# Reading a nanobody interface through its side chains

The target is a G domain-containing protein from Suillus, possibly a single domain of it: MSTNIRNIVIFGESGVGKSSVINLLAGRQVAKTSPDTKHCTLRYEAYNITIRDVPYRIYDTAGVDGNRMDPSGFLDAVTNADKLMKELRDRGGVHLLLYCIKAGRIPPTFITNYRLFYEFFFEEKIPVALIVTHLEREDPMDHWYTRNKGSFDRHAVKCVDHACITAAANLDPKYRKQCNESKEVAMDLIARHQHTVVDWNGGEGWLARFIGKLKDILTGRPSKSDFHGVLTKRCGMEDSLAKRVIQNLQLNG

The starting binder is a nanobody: EVQLVESGGGLVQPGGSLRLSCAASGFPFSIYAMSWVRQAPGKGLEWIGRIFAGGYKTYNPSLESLVTISRDNSKNTLYLQMNSLRAEDTATYYCARQNGSSGPRGGLGGLDVWGQGTTVTVSS

The predicted pose of the binder on its target:
């Protein structure tokens, strides 16, 4: 197994075309169409794809479809977050985030997913680029970004790059040129960042810090016994630390 | 320092051919898309075409029969071959690096580094 594989996390709300972007990059159908399961936030599926002769591992990672989480969704997200971080550590970290959004009005959940991934999980340490999909009707497709940049600036979104594409495989043949060039645009975006060096792996106490931030989008409270079980049995957290995390959540809320 | 330096311009007769070169330095040329752009005297910028890092090319449809873009990644050099030149092809020709902004035939969007240009005059 190559020690030079670059790890990328792609995230976004259900239905924005993450699987279609992965298939466009692979040049074949390797990712399933977007799954529709609730309570899958931070669950991932990984794909090995060679882009411009460089091997990448791309983590198709479920975002949040609302602005808030209920207690059972929160506990599942904590479990999935721990699993994803352990996977990324085992694979040598992560070098780029791709935030996939669908063209049109910027969704209400846009800032929530940006916060969840860029700010909470990756602690602002991993560069994030936008991939905007469903732009086959724009000419040039990049005009969408120019028009909407003000909205990103108002939310203080810190993206290092962007791609405005169409990735749908079954488009009207009149959009074939847009589709062909979208593959090249997406590949070039990823290739421009292949030499980014990121010295971050979360370090000690990452899960506790993540939970502390994740509570900002929690509605209600999980039971102490369920939370303790998730932390100690699913996540392997030491018992005294798990009790402190639970206590801190109760004190702040 | 990122630099692009065009060369190969000059006087050419109508119907003639010319090959322009663009020497790139200061960045990893082989992983960037590159464009050619021209500006006729008193006119605005006109995008000629683009070559992606993998070699895929797109052209301004009005110029596609006139030009061929190529690159030599081992020499960090971009090329523009022009044939059957006409007086209206008299212009300053620029190479430019594509960064971040894109779309099929996106034209002038996303060109972040430009050369100084090389002048082509098509005249009897």

The site centres on a target helix bearing Glu181, Glu184, Val185, Asp188 and Arg192. The nanobody reaches it with three binding loops, CDR1, CDR2 and CDR3. Numbering is sequential along each chain, not by an antibody scheme.

All structures and binding effects here are computed, and would need confirming by experiment. Each mutant is made from the running best, initially the starting nanobody, and compared with it.

## CDR2 and the middle of CDR3

What does p.Phe52Lys/p.Gly100Phe do?

Prediction: Binding is far weaker. Binder Phe52 originally rests against target Glu184 and Val185, while binder Gly100 makes little contact. The mutant cannot be placed reliably, so lost aromatic packing and added bulk are only possible explanations.

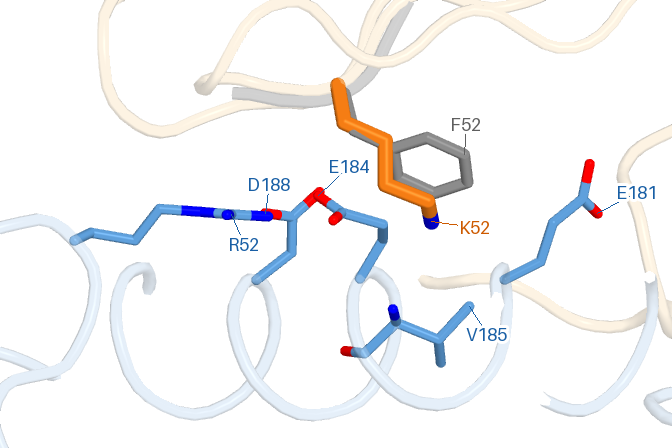
The p.Phe52Lys swap overlaid on the earlier pose near target Glu184 and Val185, with the old side chain gray, the new one orange and target residues blue. The close-ups each come from a single predicted structure, whose polar contacts are dashed; the text follows the consensus of the predictions, so the two can differ.

How does p.Ser101Tyr fare?

Prediction: It is expected to reduce affinity. Binder Ser101 only grazes target Asp142 and His162. A ring may not fit there, though the mutant's pose is too uncertain to tell.

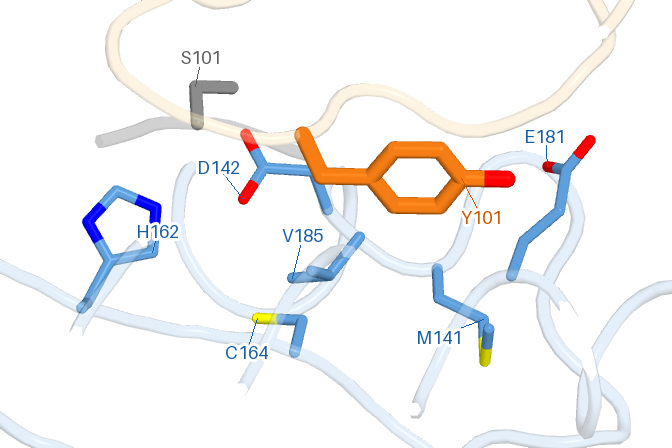
The p.Ser101Tyr swap overlaid on the earlier pose near target Asp142 and His162.

What about p.Ser101Gly?

Prediction: This mutant is predicted to bind far more tightly and becomes the running best. Binder Gly101 forms a backbone hydrogen bond to target Asp161, while binder Phe52 and Ala53 engage target Asp188. Some contacts go, including the bond from binder Ser102 to target Asp142. Glycine allows backbone angles that other residues disfavor, which may let the interface resettle.

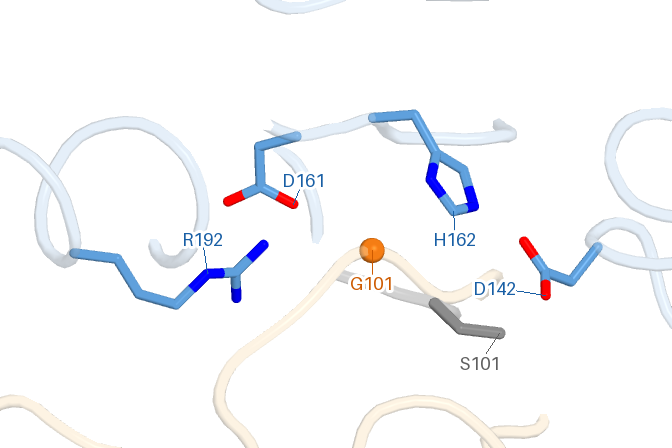
The p.Ser101Gly swap beside target Asp161 and His162.

## CDR1 and its neighboring loops

What follows from p.Ala33Gly?

Prediction: The effect is positive, and the swap is carried forward. Either residue only brushes target Asp188. Elsewhere, binder Gly100 gains a backbone hydrogen bond to target Arg192 and binder Tyr56 leaves target Asn180, suggesting an indirect benefit through loop positioning.

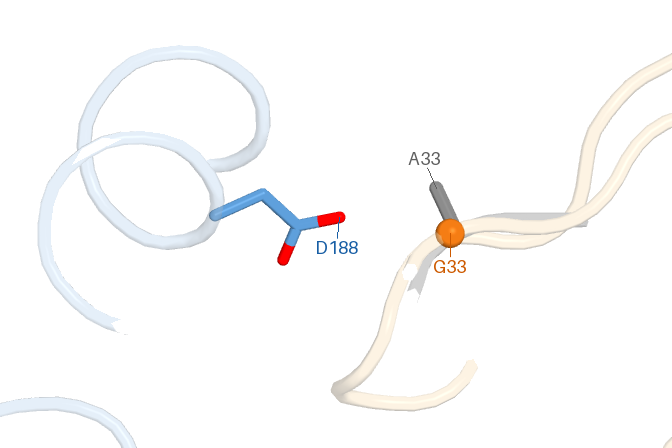
The p.Ala33Gly swap near target Asp188.

How does p.Arg105Ser affect binding?

Prediction: Affinity is expected to fall. Binder Arg105 forms a salt bridge with target Glu181, whereas serine lies against target Pro140. Backbone bonds to target Arg192 and Cys164 also vanish, so the charge pair may help hold CDR3 in place.

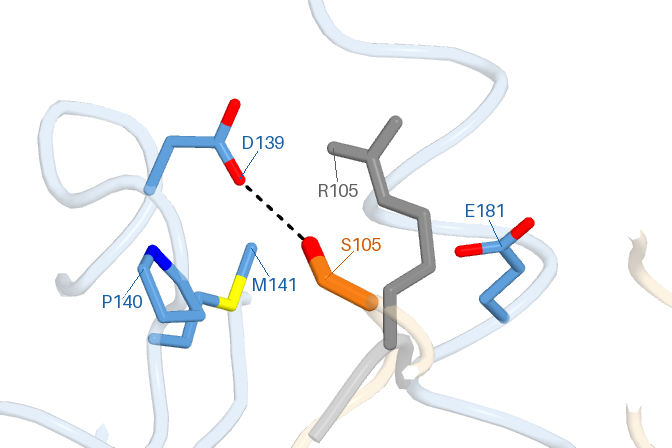
The p.Arg105Ser swap with target Pro140 and Glu181.

What happens with p.Ile31Leu/p.Ala53Leu?

Prediction: The pair is expected to reduce affinity. Binder position 31 stays in marginal contact. Binder Leu53 keeps the backbone bond to target Asp188 and now presses against it and target Arg52. A greasy side chain may suit these charges poorly, but neither swap is tested alone.

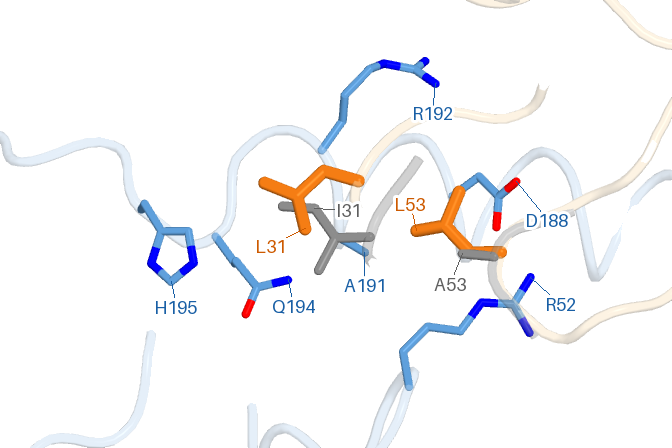
The p.Ile31Leu/p.Ala53Leu swaps near target Arg52, Asp188 and Ala191.

And with p.Ala53Ser/p.Asn99Gly?

Prediction: The pair is expected to enhance affinity, and both swaps join the running best. Binder Ser53 retains the backbone bond and adds hydrogen bonds to target Arg52 and Asp188, as a hydroxyl can both accept and donate. Binder position 99 makes scant contact before or after. The new bonds are a plausible cause, although either swap could contribute.

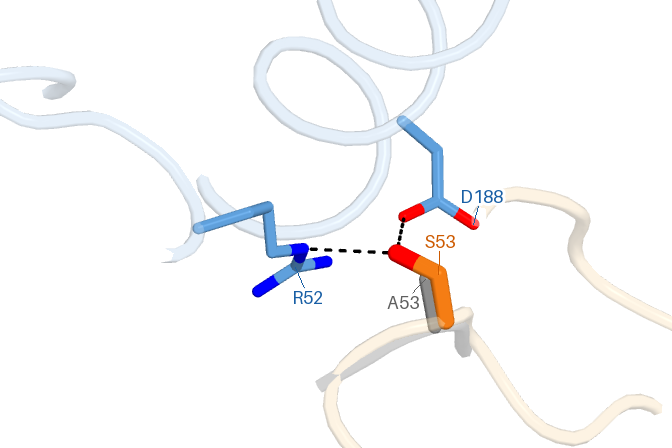
The p.Ala53Ser swap with target Arg52 and Asp188.

## The face against the helix

What is the effect of p.Tyr32Ser/p.Ser53Gln?

Prediction: Binding is much weaker. Binder Tyr32 lies against target Arg192, but serine there finds no lasting partner. Binder Gln53 keeps the backbone bond without serine's side-chain bonds, and the salt bridge to target Glu181 disappears. Any of these losses may matter.

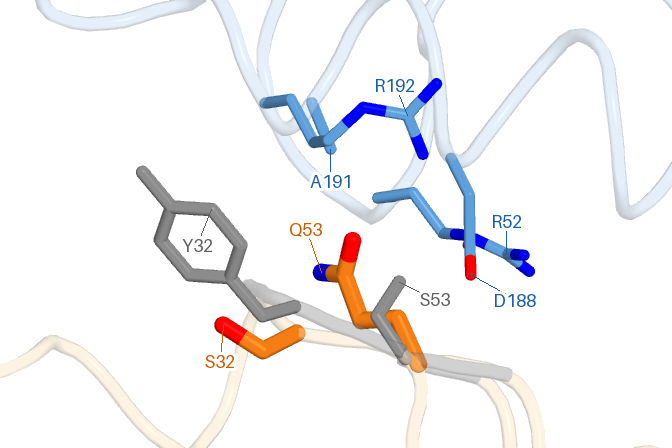
The p.Tyr32Ser/p.Ser53Gln swaps near target Arg52, Asp188 and Arg192.

How does p.Tyr56Phe compare?

Prediction: Affinity is expected to stay about the same, and the running best keeps tyrosine. Both rings sit against target Glu181 and Glu184, suggesting that the hydroxyl adds little.

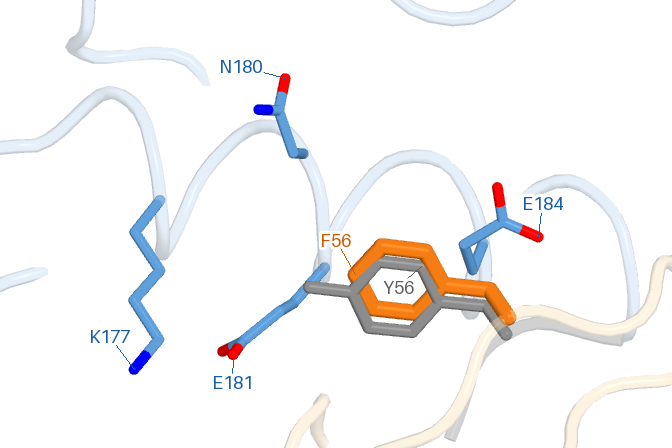
The p.Tyr56Phe swap beside target Glu181 and Glu184.

## The target's strand and nearby charges

What does p.Gly101Glu/p.Ser102Lys bring?

Prediction: The effect is negative. Binder Glu101 bonds to target His162, contacts target Val185 and forms a salt bridge with target Arg192. However, the backbone bonds from binder Gly101 and Ser102 to target Asp161 and Cys164 are lost. That backbone fit may be worth more than the added contacts.

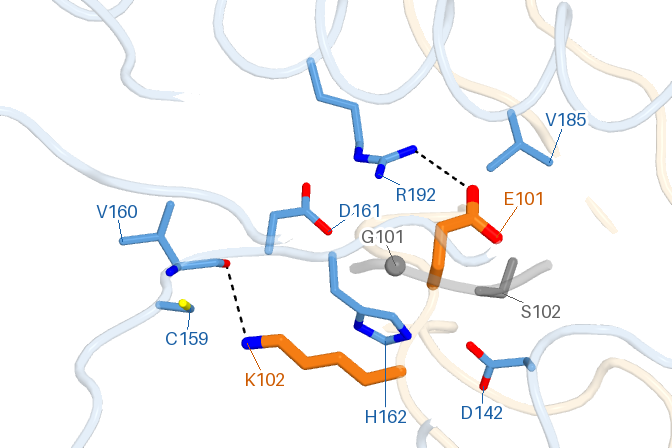
The p.Gly101Glu/p.Ser102Lys swaps near target Asp161, His162 and Arg192.

Where does p.Ser53Tyr lead?

Prediction: The mutant is expected to bind far more weakly. Its placement is uncertain, but tyrosine is probably too large to reproduce serine's bonds with target Arg52 and Asp188, despite also carrying a hydroxyl.

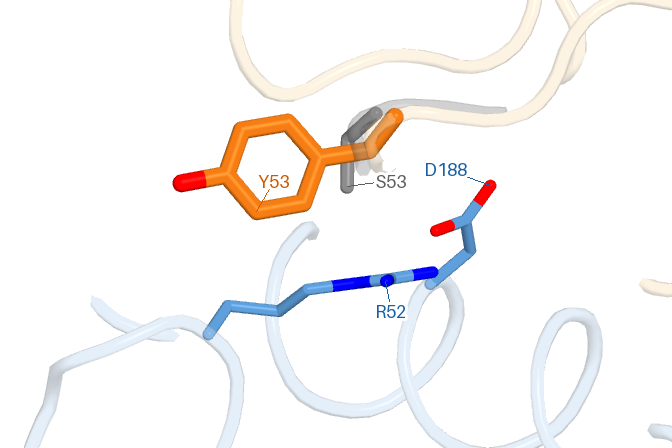
The p.Ser53Tyr swap overlaid on the earlier pose near target Arg52 and Asp188.

What comes of p.Gly99Gln?

Prediction: Binding is weaker. Glycine only skims target Asp161 and Arg192, while glutamine gains a backbone hydrogen bond to the latter. These contacts do not explain the decline.

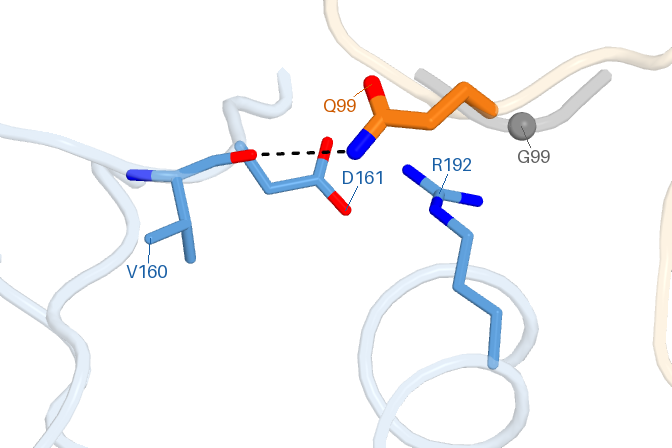
The p.Gly99Gln swap near target Asp161 and Arg192.

How does the interface respond to p.Gly101Leu?

Prediction: A large drop in affinity is expected. Leucine makes only glancing contacts and loses the backbone bond to target Asp161. Neighboring binder Ser102 also releases target Cys164, which fits the idea that this loop shape depends on glycine.

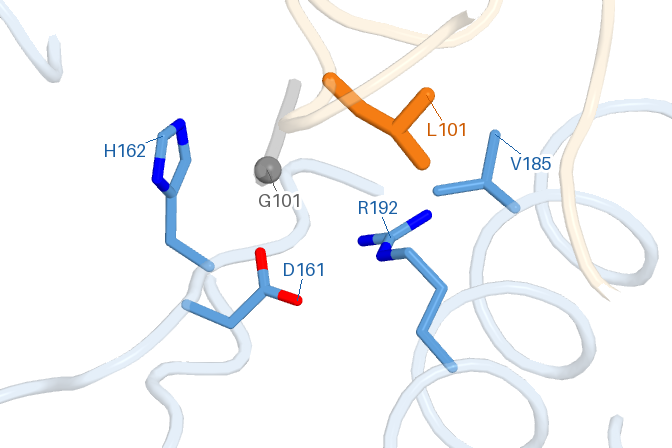
The p.Gly101Leu swap near target Asp161, His162 and Arg192.

## Around target Asp188, Arg192 and His195

What does p.Pro28Thr do?

Prediction: The effect is roughly neutral, and proline stays. Binder Pro28 scarcely reaches target His195 and threonine has no stable contact, so little seems to be at stake.

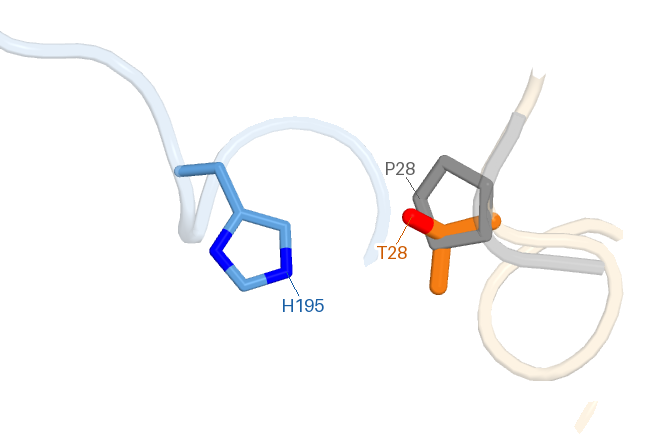
The p.Pro28Thr swap near target His195.

How does p.Tyr32Asp/p.Gln98Trp fare?

Prediction: Affinity is expected to fall sharply. Binder Trp98 meets target Val185, where glutamine only grazed target Arg192, but binder Asp32 largely gives up tyrosine's contact with that arginine. Despite other new contacts, the backbone bond to target Cys164 is lost. Either swap could be responsible, and an opposite charge nearby does not guarantee a salt bridge.

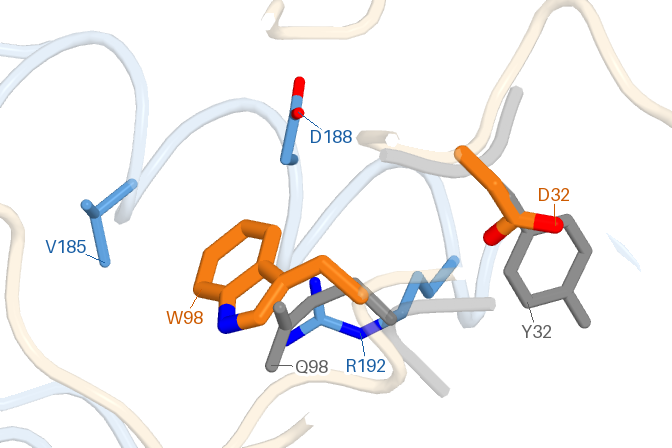
The p.Tyr32Asp/p.Gln98Trp swaps with target Val185, Asp188 and Arg192.

What about p.Gln98Asn?

Prediction: Binding is essentially unchanged, and the swap is not kept. Both amides make slight contact with target Arg192. Bonds to target Asp161 and Cys164 disappear, perhaps offset by new contacts from binder Ile31, Pro104 and Arg105.

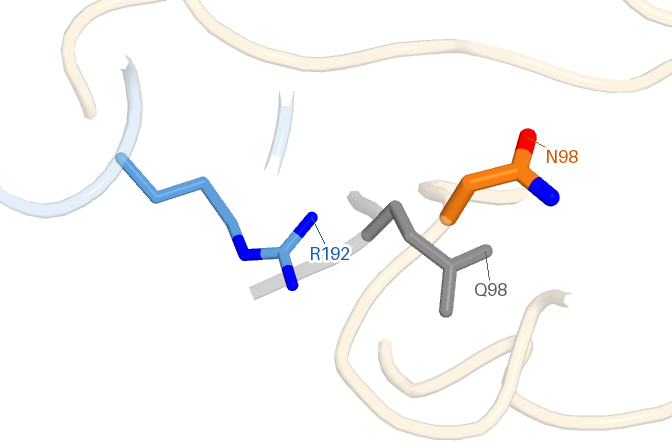
The p.Gln98Asn swap near target Arg192.

What happens with p.Ser53Lys?

Prediction: The effect is strongly negative. No dependable pose emerges, but a long, positive side chain may forfeit serine's hydrogen bonds and be repelled by target Arg52, even with target Asp188 nearby.

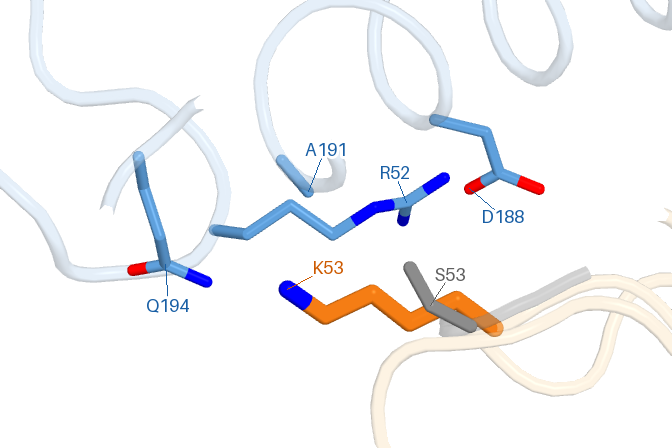
The p.Ser53Lys swap near target Arg52 and Asp188.

## The whole interface

The best design overall carries p.Ala33Gly/p.Ala53Ser/p.Asn99Gly/p.Ser101Gly. Its interface is modelled with confidence, and it is predicted to bind far more tightly than the starting nanobody.

Its sequence is: EVQLVESGGGLVQPGGSLRLSCAASGFPFSIYGMSWVRQAPGKGLEWIGRIFSGGYKTYNPSLESLVTISRDNSKNTLYLQMNSLRAEDTATYYCARQGGGSGPRGGLGGLDVWGQGTTVTVSS

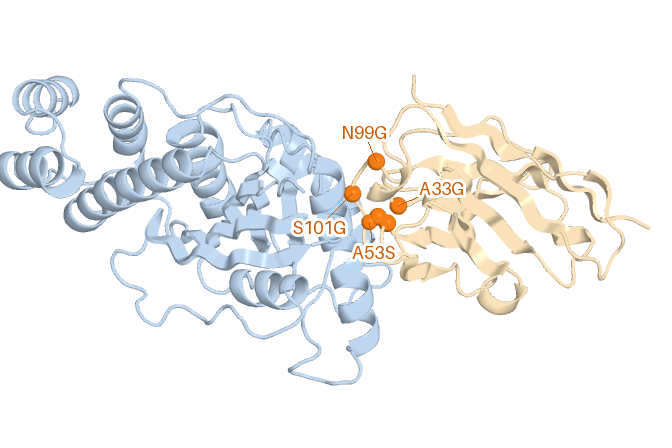
The final complex, with the target pale blue, the binder pale orange and the side chains that differ from the start as orange spheres.

Against this target, the predictions favor small binder residues amid larger packing ones. Glycine at 101 gives the clearest gain, with binder positions 101 and 102 bonding through their backbones to target Asp161 and Cys164. Glycine also helps at 33 and is preferred to glutamine at 99. Position 53 favors a small hydroxyl that reaches both target Arg52 and Asp188.

Around these, the favored binder keeps Tyr32 against target Arg192, Phe52 and either tested ring at 56 along the helix, and a positive Arg105 opposite target Glu181. Evidence for positions 32 and 52 comes only from paired swaps, and binder Thr58 and Pro104 make contacts but remain untested. The predictions argue against bulky side chains at 53 or 101, and against trading the long, charged side chain at 105 for serine.